# Side-chain replacements in an antibody Fv modelled against a DUF2794 protein

Target, a DUF2794 domain-containing protein from Alphaproteobacteria: MSQVSNPKKSRRPLYFTRSELGLILAAYSARVAAGEWRDYALDHLTGSAAFSIFRHTHETPVYVIEKQQRHHKERPQFILRDNKRVLCKATMVQDVINHFDKLPRLISG

Starting antibody Fv: VH: QVQLQQSGTELVMPGASVKMSCKASGYIFTLDYMHWVKQRPGQGLEWIGSIQIGSGKTSHNEKFKGKATLTVDESSSTAYMQLSSLTSEDSAVYFCSRDLYTEPYMAYWGQGTSVTVSS VL: DIVLTQSPAILSVSPGERVSFSCRASQNVLVLLHWYQQRTNESPRLIIKYASQLESGIPSRFSGSGSGTDFTLSINSVESEDIADYYCQQMFDEPLTFGGGTKLELK

Computed backbone of the complex, before any changes:
């Protein structure tokens, strides 16, 4: 087993800032009003925060907006992804949300 | 449902300090913020600063840095603001307002604390 | 600091009229602009969030529009209970700032 200690990650979970979360929630709420999305989940882990969007509760997320910061000295990165693909990466959440607004409408019955 | 109850009217002398309270009821979440807002008689609203309930981390409008000290007692769900070196310019109504982590806008307001600095 | 300029300072209207309140930001605040109503001797009350989304419990005669730097609050048929001061407020960047307010009064 290697004895090399990694640089210490953030001592506490990573969170969205108030403006970051506000922008995400504003875009999310607009799509809920249109009937496309039904639920979300927020998760905060060491080095990452995730806003997961669901068409239906108990399904896999249709989209995830993730904030990543692997080391306390680097700027956070924002990622928009669906089930398995990265759709957008940016250093500002509003750039992710710009792509978010361009996504095709979710599949509806 | 969040409700905010502020402490009562303060009549104070110039140069003194005053400490007011804002007690929250209902569910309290450590990531929420308490904001403080000043309104002079017949004037608009001015943001003083905020404090995160669980961490005690503060942000201030630069105009109020050194004037206003924000603290929180998480166990009693009470936020405090202390104003120092009072002048007539500090005579105002002071509101607390809470934004919730998942509702990042100022939806919940206290009734206000009136401070009058007598000459 | 982001300056929010509200115009006009005073709106005088008759009941049933449509009114619009203007708020202009000195820089792009995206949709992180909120509207508050404050009746005489009361606390501010959130009425519109994210520029255009009606807060729960607020009458549907209120609406908001805009993004970026130009924002509008509208009441499509003014009622006497709407007499108040109205403020816009941005939460895009600190310090958080309010507009100077627009007073709505009846003729």
């Amino acid at each position: 087993m290697s004895q090399v200690s990694n640089p210490k990650k953030s001592r506490r979970p990573l969170y969205f800032t108030r403006s970051e979360l506000g922008l995400i929630l504003a875009a999310y709420s607009a799509r809920v009003a249109a009937g496309e999305w039904r639920d979300y989940a927020l998760d905060h882990l060491t080095g990452s925060a995730a806003f997961s969007i669901f068409r239906h509760t108990h399904e896999t997320p249709v989209y995830v907006i993730e904030k990543q910061q692997r080391h306390h000295k680097e700027r956070p990165q924002f990622i928009l992804r669906d089930n398995k693909r990265v759709l957008c990466k940016a250093t500002m959440v509003q750039d992710v949300i710009n792509h978010f607004d361009k996504l095709p409408r979710l599949i509806s019955g | 449902q969040v409700q905010l109850q502020q402490s009562g009217t303060e009549l104070v002398m110039p140069g003194a300090s005053v400490k007011m309270s804002c007690k929250a009821s209902g569910y309290i979440f450590t990531l929420d913020y308490m904001h403080w807002v000043k309104q002079r008689p017949g004037q608009g609203l001015e943001w003083i600063g905020s404090i995160q309930i669980g961490s005690g981390k503060t942000s201030h409008n630069e105009k109020f840095k050194g004037k206003a000290t924000l603290t929180v007692d998480e166990s009693s769900s009470t936020a405090y603001m202390q104003l120092s070196s009072l002048t007539s310019e500090d005579s105002a109504v002071y509101f607390c307002s809470r934004d919730l982590y998942t509702e990042p806008y100022m939806a919940y307001w206290g009734q206000g604390t009136s401070v009058t600095v007598s000459s | 600091d982001i300056v929010l300029t509200q115009s006009p300072a005073i709106l005088s209207v008759s009941p049933g009229e449509r009114v619009s309140f203007s708020c202009r930001a000195s820089q792009n605040v995206l949709v992180l602009l909120h509207w508050y109503q404050q009746r005489t001797n009361e606390s501010p009350r959130l009425i519109i969030k994210y520029a255009s989304q009606l807060e729960s419990g607020i009458p549907s005669r209120f609406s908001g529009s805009g993004s970026g730097t130009d924002f509008t609050l509208s009441i499509n048929s003014v009622e006497s209970e709407d007499i108040a001061d109205y403020y816009c407020q941005q939460m895009f960047d600190e310090p958080l700032t309010f507009g100077g307010g627009t007073k709505l009064e009846l003729k």

The starting site comprised helical target residues from R18 to A26, together with Y15, L42, H44 and Q94. Heavy-chain loops met Y15, R18, L21, L25 and the strand residues L42 and H44, while light-chain loops lay against S19, G22, L23, L25, A26 and Q94. Numbering is sequential along each chain.

All structures and outcomes described here were computed, and none was measured in a laboratory. Each variant was built on the running best and compared with it.

## 1. Light-chain Q53Y

Light-chain Q53 hydrogen-bonded to the backbone of target A26. With Q53Y included, the binder was predicted to underperform the running best. No reliable pose emerged. Tyrosine may have been too long and rigid to reproduce the bond made by the glutamine amide.

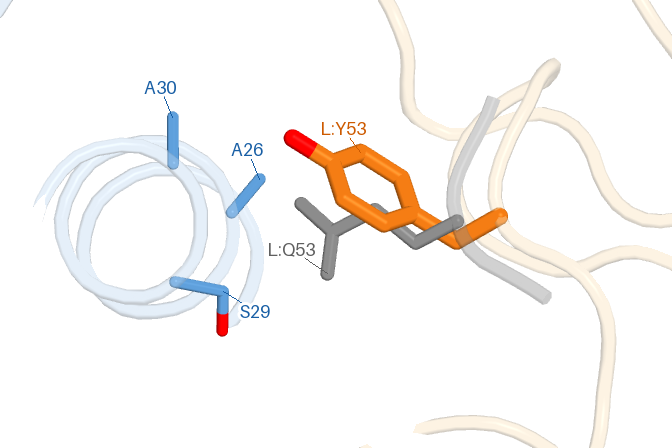
Light-chain Q53Y near target A26, S29 and A30, with the old side chain gray, the new one orange and target residues blue. Throughout, dashed lines are the polar contacts of just the one model drawn; only those that persist from model to model count as bonds in the text.

## 2. Heavy-chain Y101R

Heavy-chain Y101 packed against target L21, L42 and H44, and its backbone hydrogen-bonded to R18. Y101R greatly reduced predicted target engagement. The binder could not be placed with confidence. A flexible cation probably suited this leucine-lined surface poorly, especially near the positive R18.

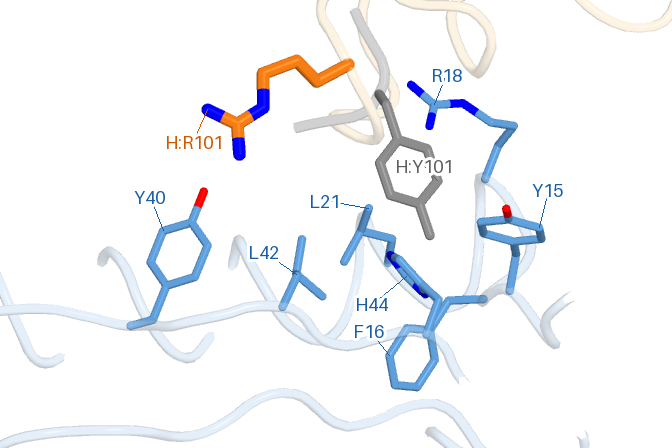
Heavy-chain Y101R laid onto the earlier pose, with target R18, L21, L42 and H44.

## 3. Heavy-chain Y101F

This replacement removed only the hydroxyl from the ring that lay against target L21, L42 and H44. The Y101F form performed worse than the running best in the prediction. Its pose was uncertain. The hydroxyl therefore appeared to matter, although the starting contacts did not show why.

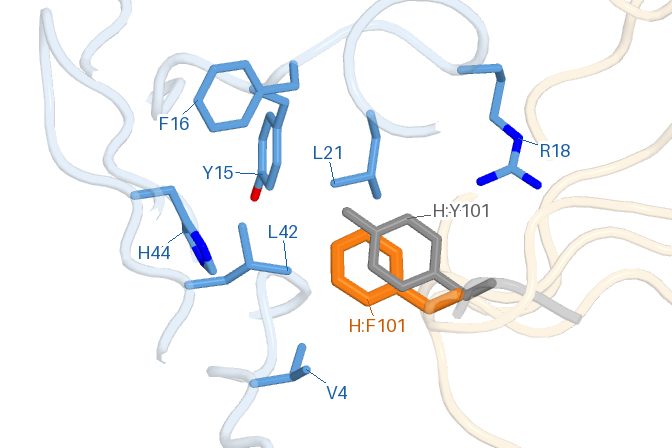
Heavy-chain Y101F among target R18, L21, L42 and H44.

## 4. Heavy-chain D99Y and light-chain Y50I

Heavy-chain D99 formed a salt bridge with target R18, and light-chain Y50 covered target G22, L25 and A26. The variant was rated as probably a far worse binder. It had no dependable pose. Loss of the negative charge, the flat ring or both could have been responsible.

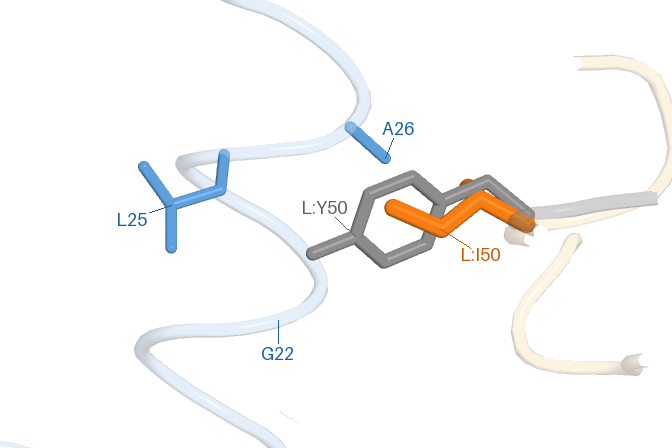
Light-chain Y50I laid onto the earlier pose, with target G22, L25 and A26.

## 5. Heavy-chain L31W and light-chain Q53V

Heavy-chain L31 rested on target Y15, and light-chain Q53 bonded to the target backbone at A26. With both replacements, the binder was expected to bind much less avidly. Its placement was unresolved. Valine has no side-chain hydrogen-bonding group, and tryptophan may have crowded Y15, but their effects were not separated.

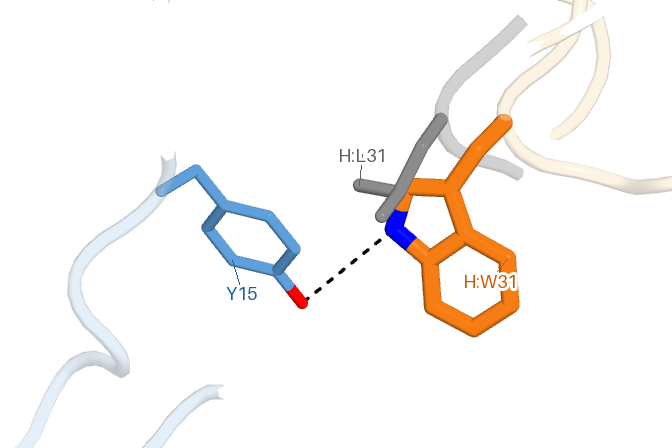
Heavy-chain L31W beside target Y15.

## 6. Heavy-chain D99I and Y101K

Both original residues engaged target R18, and heavy-chain Y101 also covered target L21, L42 and H44. The pair amounted to a large predicted setback. No trustworthy pose was found. Removing an acid and adding a base near R18 plausibly created repulsion, in addition to sacrificing the ring.

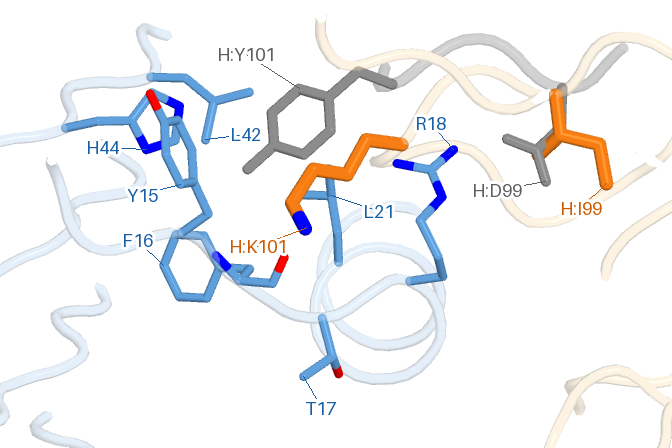
Heavy-chain D99I and Y101K laid onto the earlier pose, with target R18, L21, L42 and H44.

## 7. Heavy-chain Y33N and light-chain Y50L

Heavy-chain Y33 lay against target R18, and light-chain Y50 against target G22, L25 and A26. Carrying both replacements, the binder was predicted to fall far short of the running best. The pose was indeterminate. Either lost ring could have mattered: glycine and alanine leave a shallow helix surface that a flat ring may cover better than leucine or isoleucine.

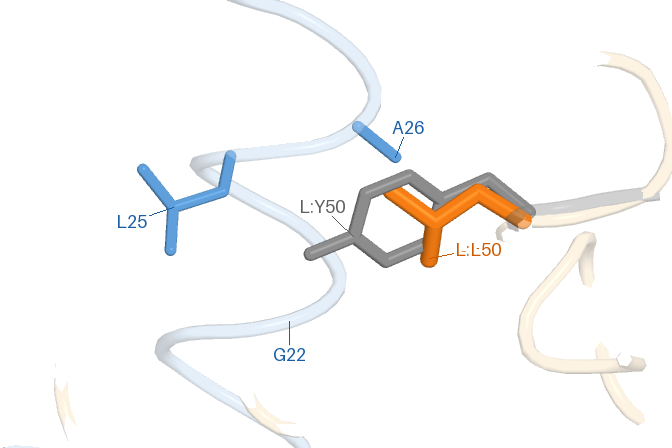
Light-chain Y50L laid onto the earlier pose, with target G22, L25 and A26.

## 8. Heavy-chain E103D

Heavy-chain E103 made no consistent contact with the target. Shortening it to aspartate reduced modelled engagement relative to the running best. No reliable pose remained. The contacts did not explain this, though an effect on the shape of CDR-H3 was possible.

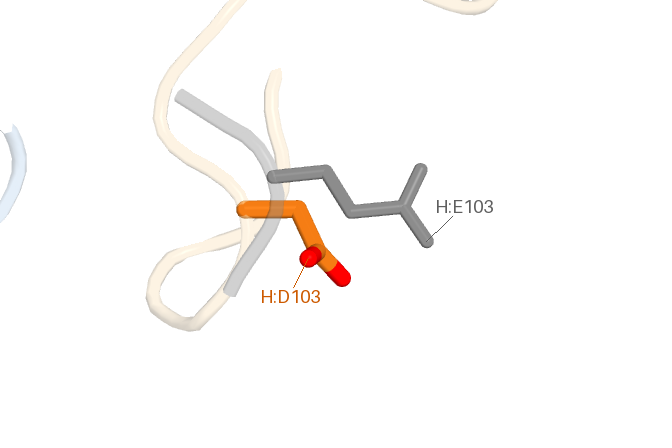
Heavy-chain E103D, with no target residue close enough to be drawn.

## 9. Heavy-chain T102M and light-chain L32Y

Heavy-chain T102 grazed target L25, Y40 and L42, while light-chain L32 packed against target S19, G22 and L23. This form performed far worse in the prediction. It could not be docked convincingly. Both side chains grew, and either may have exceeded the space available.

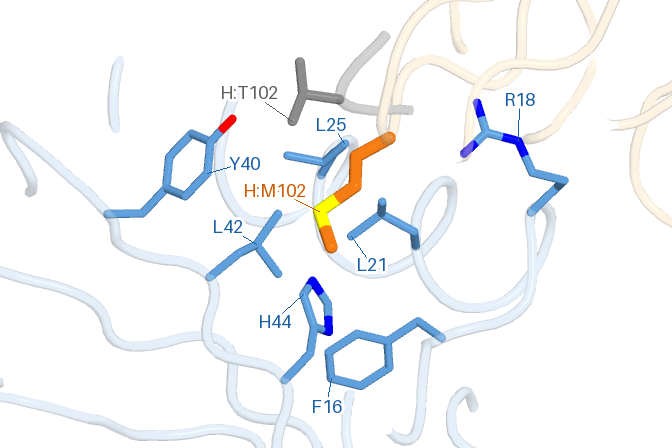
Heavy-chain T102M laid onto the earlier pose, with target L25, Y40 and L42.

## 10. Heavy-chain Y33F and P104I

Heavy-chain Y33 touched target R18, and heavy-chain P104 touched target L25. The variant was assessed as probably a worse binder.

Heavy-chain F33 kept the R18 contact and I104 reached target R18, G22 and L25, but the pose shifted. Heavy-chain T102 gained a backbone hydrogen bond to target Y40 and packing on L42, while light-chain L30 moved from target L23 to A26. Heavy-chain L100 and Y101 both lost their backbone bonds to R18, which may have outweighed the gains.

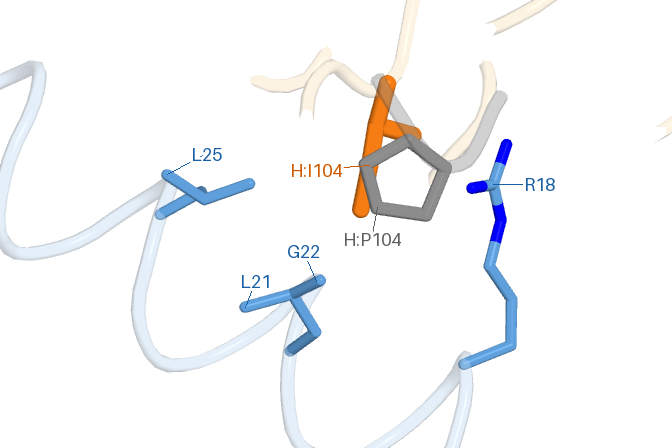
Heavy-chain P104I with target R18, L21, G22 and L25.

## 11. Heavy-chain L100I and light-chain E94D

Heavy-chain L100 hydrogen-bonded to target R18 through its backbone, whereas light-chain E94 had no stable target contact. With this pair, the binder was expected to bind more avidly, and it became the running best.

Light-chain D94 formed a salt bridge with R18, while heavy-chain Y33, D99 and I100 no longer engaged that residue steadily. Heavy-chain Y101 traded its backbone bond to R18 for one to the backbone of target F16, and gained packing on Y15. This rearrangement around the arginine may have been favorable, but neither replacement was tested alone.

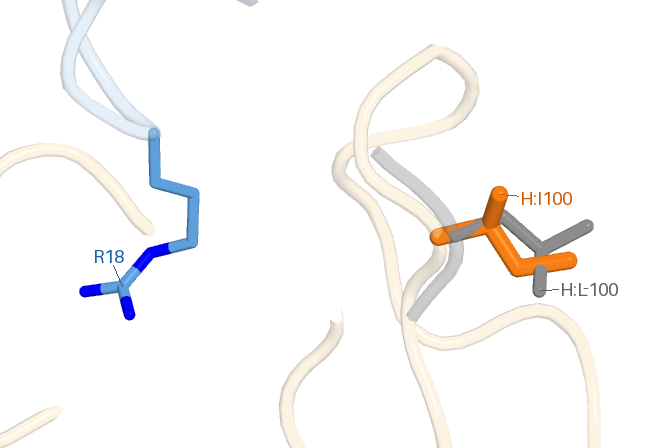
Heavy-chain L100I near target R18.

## 12. Heavy-chain Y101T and light-chain Y50N

Heavy-chain Y101 now packed against target Y15, F16, L21, L42 and H44, hydrogen-bonding to H44 and the F16 backbone. Light-chain Y50 still covered target G22, L25 and A26. Together, the replacements were a major computed setback. No credible pose was obtained. Small polar side chains presumably could not fill the space left by the two rings.

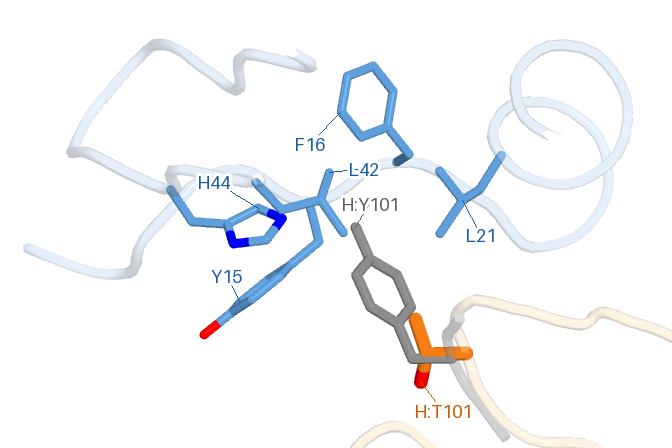
Heavy-chain Y101T laid onto the earlier pose, with target Y15, F16, L21, L42 and H44.

## 13. Light-chain V31T and Y50D

Light-chain V31 brushed target L23 and A26, next to the patch covered by light-chain Y50. With both replaced, the binder was predicted to trail the running best by a wide margin. Its position was uncertain. Added polarity, particularly a charge, probably suited this nonpolar helix face poorly.

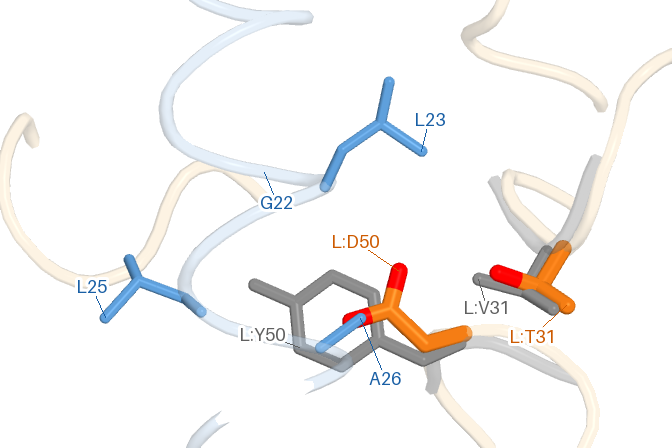
Light-chain V31T and Y50D laid onto the earlier pose, with target G22, L23, L25 and A26.

## 14. Light-chain L30Y and F92Y

Light-chain L30 packed against target L23 and Q94, and light-chain F92 only skimmed target S19. The two tyrosines improved predicted engagement and were carried forward.

Light-chain Y30 kept both partners, and Y92 settled onto S19. Target R18 regained heavy-chain Y33 and D99 but lost light-chain D94, and heavy-chain Y101 lost its packing on target Y15 and its bond to F16. Fuller coverage of the helix was a plausible reason for the gain, with the share of each tyrosine unknown.

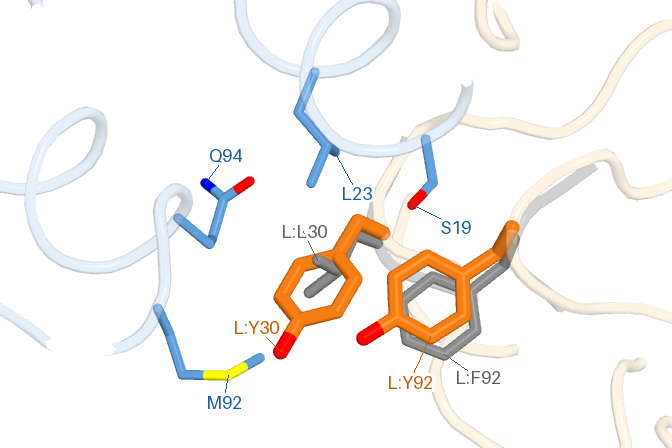
Light-chain L30Y and F92Y with target S19, L23, M92 and Q94.

## 15. Heavy-chain P104D and light-chain Y30K

Heavy-chain P104 rested on target L25, and light-chain Y30 on target L23 and Q94. The doubly replaced form performed far worse than the running best in the model. It lacked a reliable pose. Each replacement put a charge where a leucine had been covered, and losing proline may also have loosened CDR-H3.

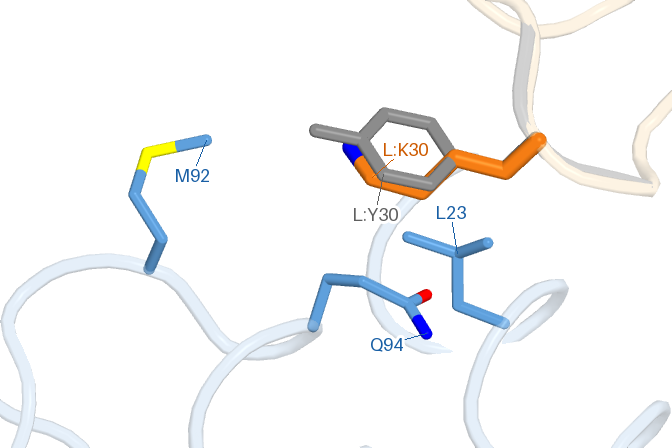
Light-chain Y30K laid onto the earlier pose, with target L23, M92 and Q94.

## 16. Heavy-chain D99E

Heavy-chain D99 held target R18 in a salt bridge. The D99E variant was rated as probably a better binder and became the running best.

Heavy-chain E99 kept the bridge and also packed against R18. Light-chain D94 regained its own bridge and light-chain M91 made contact with R18, while heavy-chain Y33 lost contact. The extra methylene probably allowed the arginine to sit where both acids could reach it.

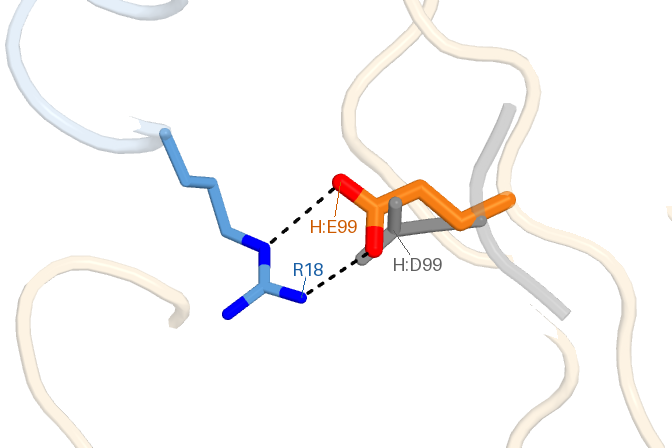
Heavy-chain D99E with target R18.

## 17. Light-chain D93S

Light-chain D93 had no persistent target contact. With D93S, the binder was expected to bind about as before, and the running best was retained. Serine made no steady contact either, suggesting that this charge contributed little.

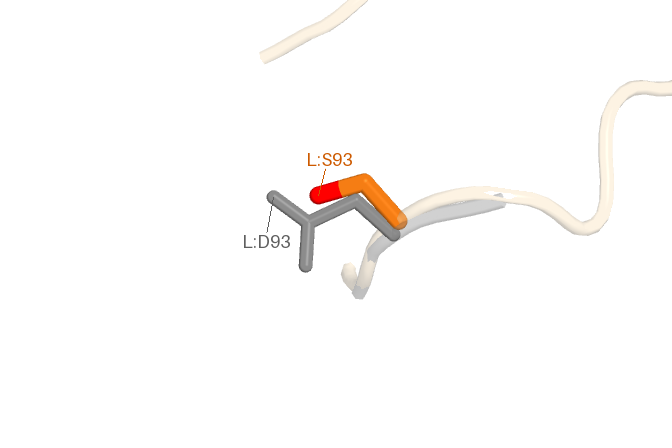
Light-chain D93S, with no target residue close enough to be drawn.

## The best design and what the target favored

The best design was variant 16, carrying heavy-chain D99E and L100I and light-chain L30Y, F92Y and E94D. It was predicted to bind far better than the start, with a confidently modelled interface.

Final sequence: VH: QVQLQQSGTELVMPGASVKMSCKASGYIFTLDYMHWVKQRPGQGLEWIGSIQIGSGKTSHNEKFKGKATLTVDESSSTAYMQLSSLTSEDSAVYFCSREIYTEPYMAYWGQGTSVTVSS VL: DIVLTQSPAILSVSPGERVSFSCRASQNVYVLLHWYQQRTNESPRLIIKYASQLESGIPSRFSGSGSGTDFTLSINSVESEDIADYYCQQMYDDPLTFGGGTKLELK

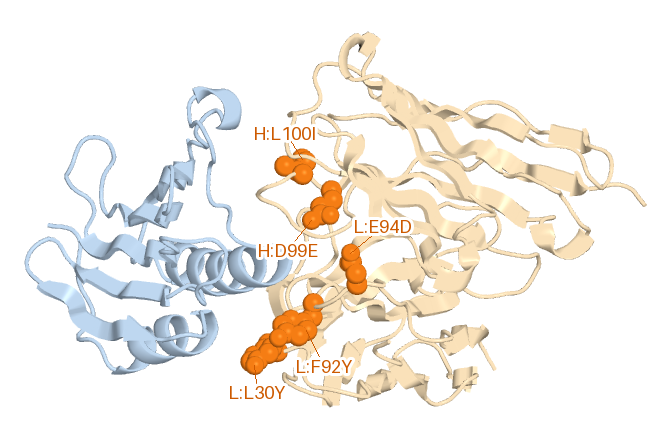
The final complex, with the target pale blue, the binder pale orange and side chains that differ from the start as orange spheres.

The predictions favored acids from both chains around target R18: glutamate at heavy-chain 99 and aspartate at light-chain 94. They favored tyrosine at heavy-chain 101, which finally packed against target V4, L21, L42 and H44 and hydrogen-bonded to H44. Even phenylalanine fell short there.

Along the target helix, the favored design placed light-chain Y50 over G22, L25 and A26, although Y50 was only ever replaced alongside other residues. Light-chain Y30 and L32 covered L23, light-chain Y92 met S19, and light-chain Q53 bonded to the A26 backbone. Heavy-chain P104 covered target L25, and heavy-chain L31 met target Y15.

The predictions disfavored variants that removed the acid at heavy-chain 99, put charges against the target's leucines, or replaced heavy-chain Y101, light-chain Y50 or light-chain Q53. Lack of contact did not guarantee tolerance: light-chain D93S was neutral, but heavy-chain E103D weakened predicted binding.